The surface this binder covered ran along a helix near the target's N terminus, crossed a neighbouring strand and loop, and reached a second helix. It mixed hydrophobic side chains with hydroxyls, charges and exposed backbone. The target was a DUF5678 domain-containing protein from unclassified Candidatus Bathyarchaeota.

Target sequence: METEMVRSLARDSKWLTENYEKIQNSGNKVVVIKNEEVILETEDYEEMLALLEERNEDPAFLVIEVVPPKDAAFIL

The starting design, a 94-residue minibinder: SKKEKERLRKKLIKEAKEIFKEVKEALGMSDDEFEKLLSQFTAVVKHTKNIRQLQALLFLLLLFKTAVENGDKENLRNLIEIVENMYKRAKRSQ

Backbone model:
């Protein structure tokens, strides 16, 4: 069970790396990846956790990324 | 808080050194491979600003430790790949 979960995490982490620029351009700050797709995008981490709980999703084995917007990087 | 984050970063780096030595032995890693893993994880820790994400890195170290204890080499290789991908994304966000 843990081996399968970690294997899925590795696949989703790689997928996020390969698609990072597309996700960064969406303007959302917190993204959740499951099975090689974005299942949730929120502006803040606590909102993301509340929505995952509502959906009965366990965050321990999901790829979760805090993504700064590209425009914010130019301003700073 | 800023103090809590810095305490967490120091804890992460200290524990990573100990755990990754065990990973090195379990997989028969070269010194270069070990130093790469440790360097990548350390860079991820230093660039992580969110305290919840720092806590998630502690859980990641627990997954490494558990895989070592279970002799689960496939899990160890997948966990190393996760660190490598986190490092790549951290560099892109700089």
């Amino acid at each position: 069970m843990e081996t399968e979960m970690v294997r899925s995490l590795a696949r989703d982490s790689k997928w996020l790396t390969e698609n990072y620029e597309k996700i960064q351009n969406s303007g959302n700050k917190v993204v959740v990846i499951k099975n090689e797709e974005v299942i949730l995008e929120t502006e803040d981490y606590e909102e993301m956790l509340a929505l995952l709980e509502e959906r009965n999703e366990d965050p321990a084995f999901l790829v979760i990324e805090v993504v700064p917007p590209k425009d914010a990087a130019f301003i700073l | 808080s800023k103090k809590e984050k810095e305490r967490l970063r120091k804890k992460l780096i200290k524990e990573a050194k100990e755990i990754f030595k065990e990973v090195k032995e379990a997989l028969g890693m070269s010194d270069d491979e070990f130093e790469k893993l440790l360097s990548q994880f350390t860079a991820v820790v230093k660039h992580t600003k969110n305290i919840r994400q720092l806590q998630a890195l502690l859980f990641l170290l627990l997954l490494f430790k558990t895989a070592v204890e279970n002799g689960d080499k496939e899990n160890l290789r997948n966990l190393i790949e996760i660190v490598e991908n986190m490092y790549k994304r951290a560099k892109r966000s700089q």

Every structure and outcome here came from computation, with no affinity measured.

The binder's fourth helix lay along target residues Thr3 to Tyr20, while its third helix and the preceding loop faced Tyr45, Phe61 and the strand around Ile64. Each mutant was built on the running best and compared with it. Throughout, swapped residues belong to the binder, and the partners they touch belong to the target.

The first mutant combined T66V, N75K and I82K, and predicted binding was sharply reduced. No reliable pose emerged. Ile82 had rested on the target's Leu9 and Ala10, so lysine probably brought a charge into a nonpolar patch, though the other swaps may have contributed.

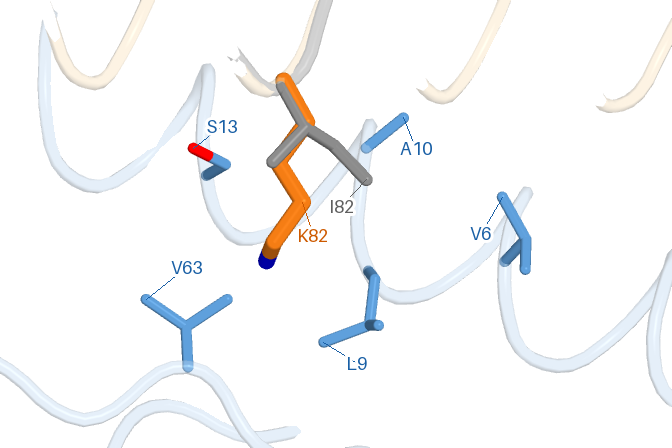
I82K laid onto the earlier pose near target Val6, Leu9 and Ala10, with the old side chain gray, the new one orange and target residues blue. In every panel, a dashed line is a polar contact in that particular model; the text goes by what most predictions agree on, which may be fewer bonds.

With N75S, N85S and S93K, predicted binding was essentially unchanged. Ser75 let go of target Thr3, and Ser85 kept a backbone hydrogen bond to Thr17 but lost the side-chain one. Lys93 gained a salt bridge to Glu65 and a hydrogen bond to Val66's backbone, perhaps offsetting those losses.

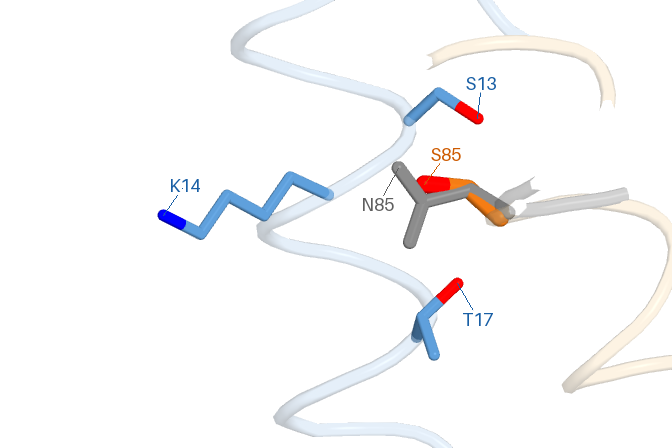
N85S beside target Ser13, Lys14 and Thr17.

N78E, R89A and S93L together brought a large predicted loss. The complex could not be modelled with confidence. Binder Arg89 had hydrogen-bonded to Ser13 and Thr17, lain against Leu16 and Tyr20, and paired with Glu65. Alanine could hardly replace that network, making it a plausible culprit.

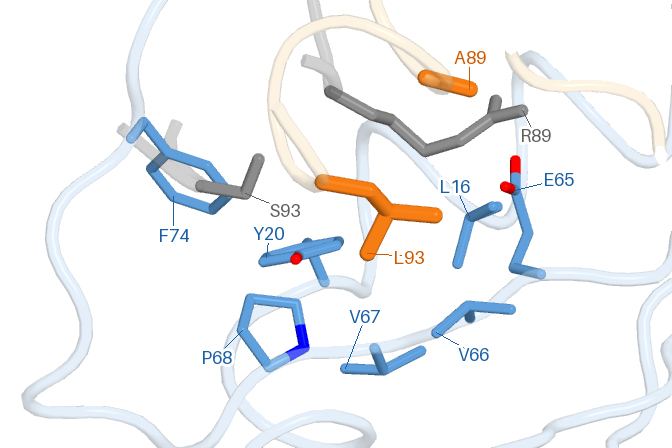
R89A and S93L near target Leu16, Tyr20, Glu65 and Pro68.

Next came R52A, F59Y and E81A, predicted to destabilize the complex greatly. Here too the pose was uncertain. Alanine could not keep Arg52's salt bridge to target Glu46, and tyrosine added a hydroxyl where Phe59 had met Phe61. Glu81 had only grazed the target.

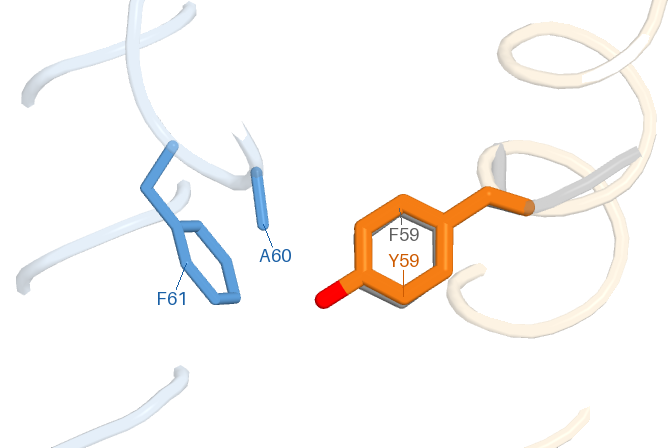
F59Y laid onto the earlier pose beside target Ala60 and Phe61.

The pair N75D and S93A improved predicted binding and became the running best. Asp75 still sat against target Thr3 and Val6, and now hydrogen-bonded to Thr3. A carboxylate generally suits the start of a helix, which may have helped. Ala93 simply kept serine's contact with Pro68.

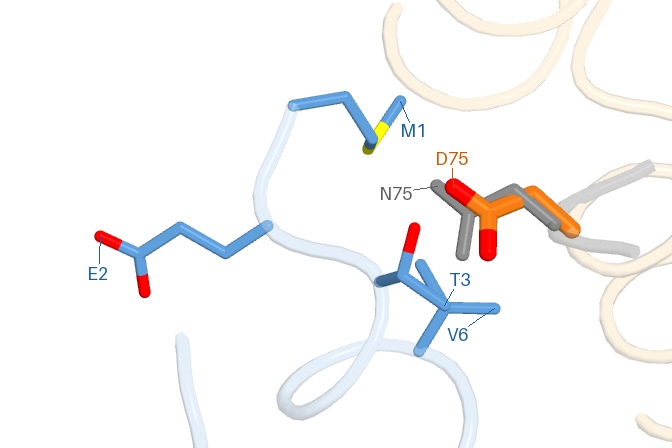
N75D beside target Thr3 and Val6.

For D75L, N85D and R89S, predicted affinity decreased steeply. Without a trustworthy pose, only the old contacts offered clues. Leucine could not hydrogen-bond to target Thr3, aspartate put a charge beside Thr17, and serine was presumably too short to span from Ser13 to Glu65.

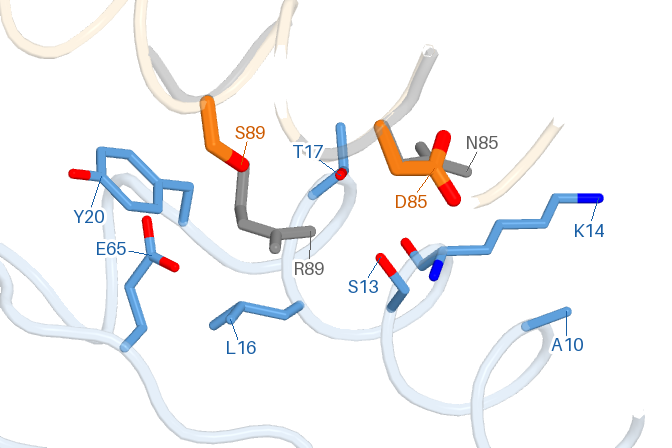
R89S and N85D laid onto the earlier pose near target Ser13, Thr17 and Glu65.

Q53R with R89L gave a large predicted loss. Arg53 reached target Glu65 but gave up glutamine's hydrogen bond to the Ile64 backbone. Leu89 retained arginine's packing and none of its polar bonds, and binder Asn85 loosened its hold on Thr17. Filling the space was apparently not enough.

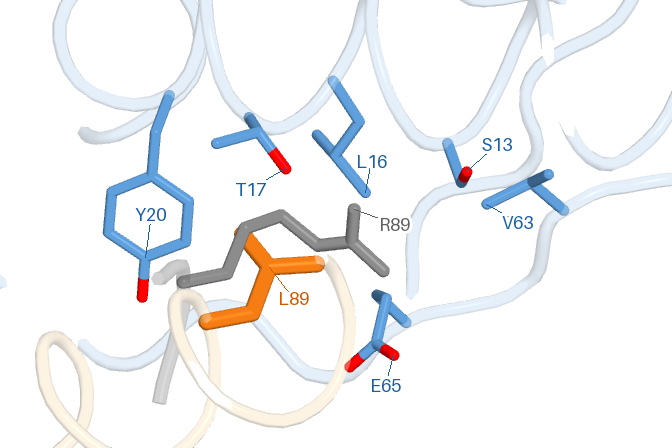
R89L among target Ser13, Leu16, Thr17, Tyr20 and Glu65.

Predicted binding was also much reduced by F59Y, N78S and N85H. His85 preserved asparagine's contacts, but Tyr59 only skimmed target Ala60, and Ser78 only skimmed Ala10. Binder Glu74 also lost its salt bridge to Arg7. Looser packing may have mattered more than the histidine.

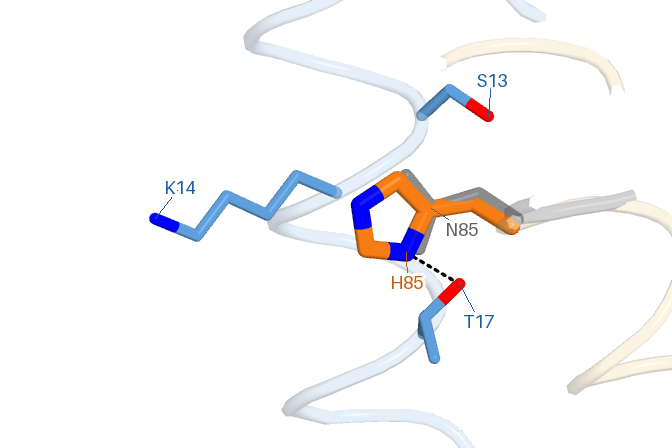
N85H beside target Ser13, Lys14 and Thr17.

The mutant carrying N50Q, L79V and K88R was predicted to destabilize the complex severely. Gln50 drew back from target Tyr45 and Val66, and the shorter Val79 scarcely reached Val6, while Arg88 stayed on Thr17. Hydrogen bonds from binder Gln53 and Asp72 vanished too, suggesting a widely loosened fit.

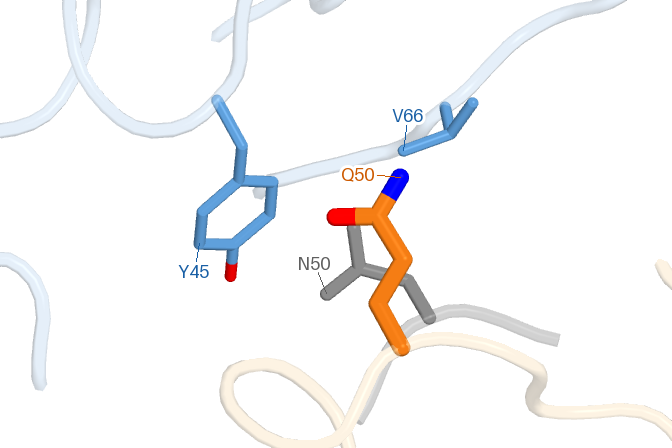
N50Q near target Tyr45 and Val66.

When R52D was paired with L79Y, predicted affinity decreased. Asp52 still touched target Tyr45, but a like charge now stood where arginine had paired with Glu46, so repulsion was possible. Tyr79 remained on Val6, while binder Leu63 lost Met5.

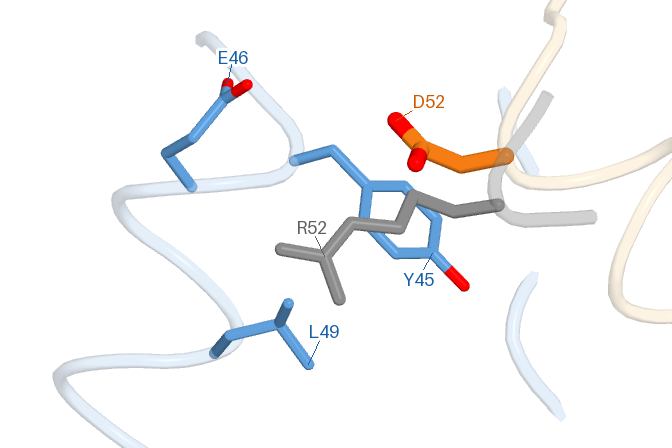
R52D near target Tyr45, Glu46 and Leu49.

N50H and R92M produced a predicted gain, and both entered the running best. His50 kept target Tyr45 but left Val66. Met92 gave up arginine's contacts with Thr17 and stayed on Tyr20, while binder Phe59 picked up Met5. Methionine suits an aromatic neighbour, but the contacts did not clearly explain the result.

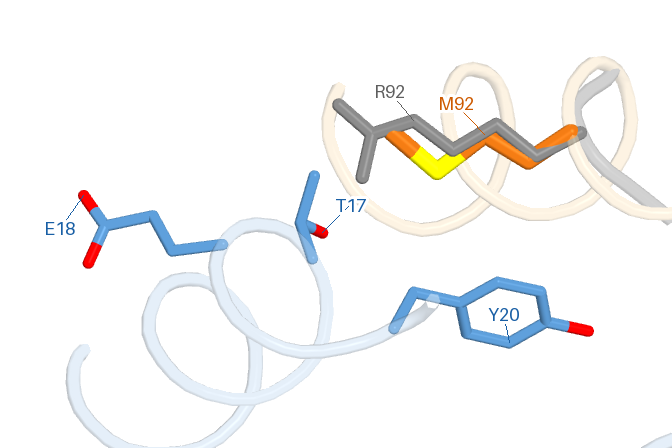
R92M beside target Thr17 and Tyr20.

With A56R, N78F and E81D, predicted affinity increased, and all three were carried forward. Ala56 had made no lasting contact, whereas arginine reached the backbone of target Pro59 and Leu62 with hydrogen bonds and lay against Ile64. Phe78 spread over Val6, Arg7 and Ala10, where asparagine had covered only Ala10. Asp81 stayed clear of the target, so the larger side chains seemed the likelier contributors.

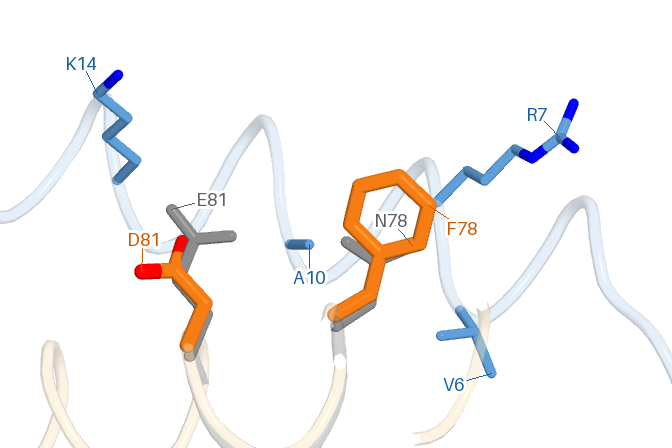
N78F and E81D near target Val6, Arg7, Ala10 and Lys14.

The swaps Q53I, F59L and I82S reduced predicted binding. Ile53 kept the packing but could not make glutamine's hydrogen bonds to target Tyr45 and the Ile64 backbone. Leu59 fell away from Met5 and Ala60, and Ser82 hardly met Leu9 and Ala10. Any of these could have been costly.

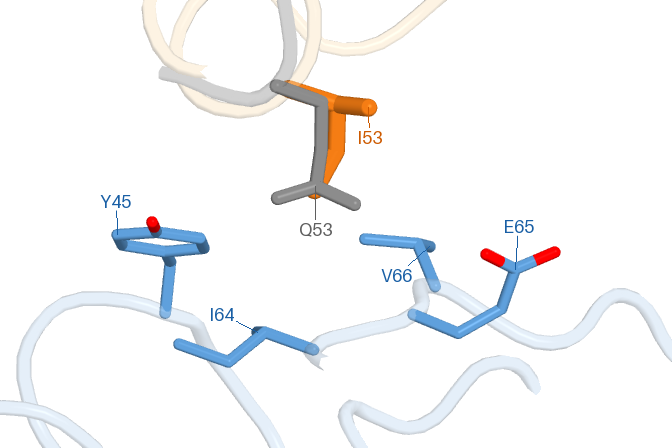
Q53I among target Tyr45, Ile64 and Val66.

A predicted loss followed R56K, K88E and A93V. Lys56 reproduced arginine's contacts, and Val93 added target Tyr20 to Pro68. Glu88 largely withdrew from Thr17, the only evident weakening, so the contacts gave little explanation.

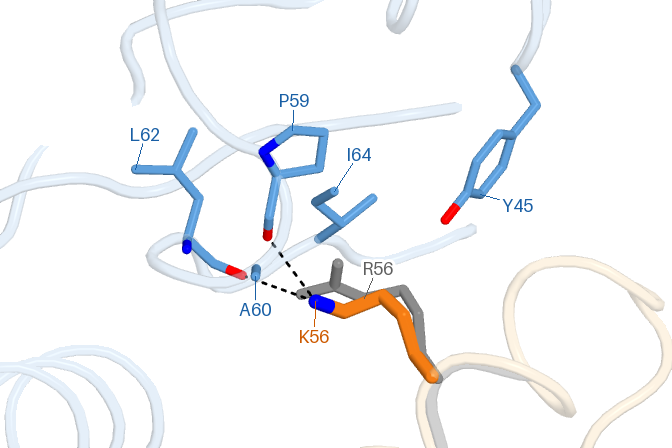
R56K beside target Pro59, Leu62 and Ile64.

L79V and R89K looked conservative, yet predicted affinity decreased sharply. Val79 lost target Val6. Lys89 kept the Glu65 salt bridge but not the hydrogen bonds to Ser13 and Thr17, and binder Asp72 and Asn85 shed hydrogen bonds as well. Charge alone seemed a poor substitute for arginine's branched tip, though the valine may have shared the blame.

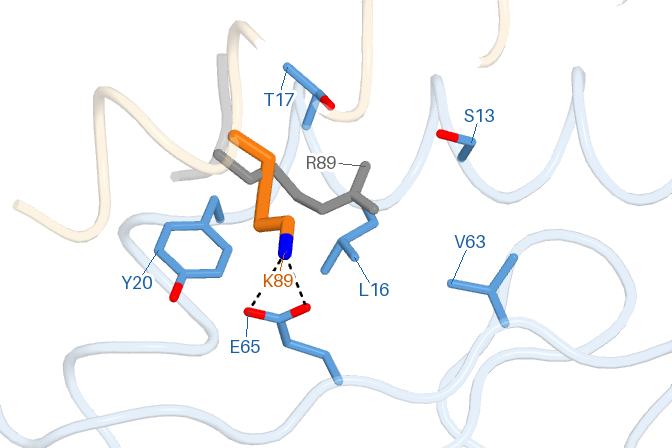
R89K among target Ser13, Thr17, Tyr20 and Glu65.

R56M, F59L and L63I were predicted to destabilize the complex. Methionine had no donor for the backbone of target Pro59 and Leu62. Leu59 kept only Ala60, and Ile63 shifted to Met1, so both abandoned Met5. Lost polar bonds and thinner packing probably each played a part.

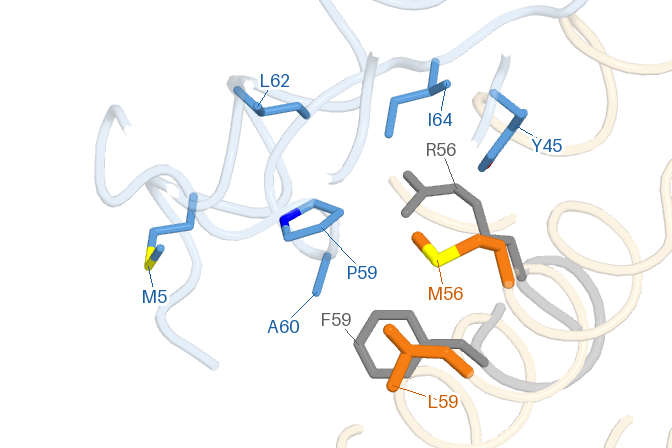
R56M and F59L near target Met5, Pro59, Ala60 and Leu62.

Under Q53M, R56Y and I82M, predicted binding was greatly reduced. Met53 and Tyr56 made none of their predecessors' hydrogen bonds, and Met82 held target Leu9 but lost Ala10. The target's exposed backbone appeared to need polar partners more than bulk.

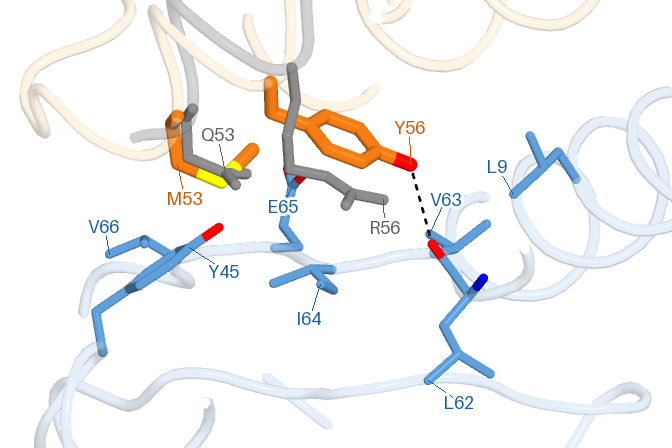
Q53M and R56Y near target Tyr45, Leu62 and Ile64.

R52Q with N70D left predicted binding about the same, and the running best stood. Gln52 kept target Tyr45 while losing Leu49 and the Glu46 salt bridge, and position 70 had no stable contact either way. That salt bridge therefore looked dispensable, and its absence alone probably did not explain the earlier losses with alanine or aspartate.

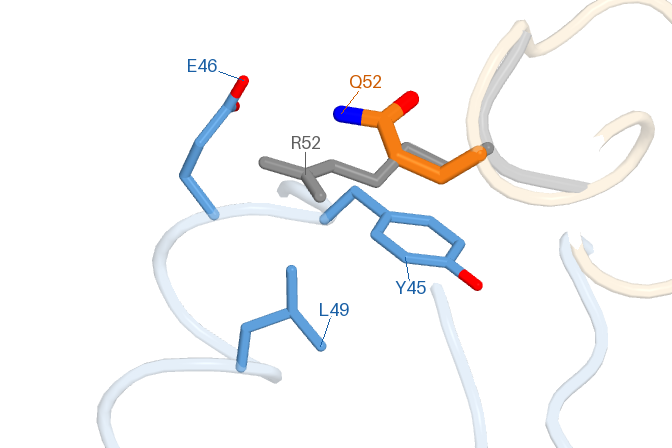
R52Q near target Tyr45, Glu46 and Leu49.

The best design overall carried N50H, A56R, N75D, N78F, E81D, R92M and S93A. Its predicted binding was greatly improved over the start, and its interface was modelled with confidence.

Final sequence: SKKEKERLRKKLIKEAKEIFKEVKEALGMSDDEFEKLLSQFTAVVKHTKHIRQLQRLLFLLLLFKTAVENGDKEDLRFLIDIVENMYKRAKMAQ

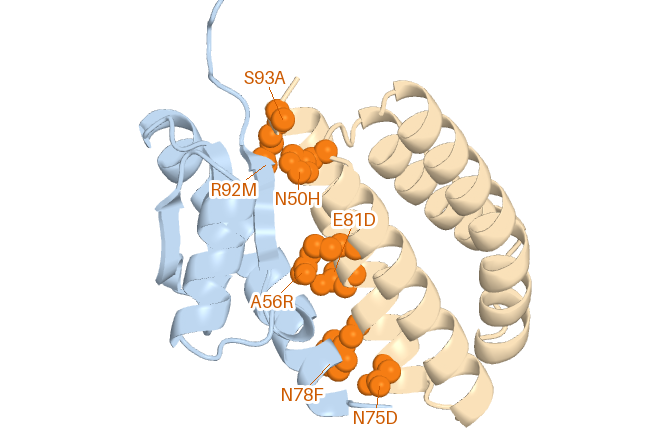
The whole final complex, with the target pale blue, the binder pale orange and side chains that differ from the start as orange spheres.

Because the swaps came in groups, each position's role remained an inference. Along the target's first helix, the predictions favored nonpolar cover for Met5, Val6, Leu9 and Ala10, supplied by binder Phe59, Leu63, Phe78, Leu79 and Ile82. Polar anchors flanked that patch: binder Asp75 at Thr3, Asn85 at Thr17, and Arg89 linking Ser13 and Thr17 to Glu65. Near the target's strand, they favored hydrogen-bond donors for the exposed backbone, namely binder Gln53 and Arg56. At the edges, binder His50 sat well on Tyr45 and Met92 on Tyr20, while glutamine at 52 and serine at 85 appeared tolerable.

The predictions argued against replacing binder Arg89, even with lysine, against nonpolar side chains at 53 or 56, against shrinking 59 or 79 or putting tyrosine there, and against polar residues at 82. Above all, they favored a binder that covered the target's hydrophobic patch closely and gave its hydroxyls and backbone hydrogen-bond partners long enough to reach them.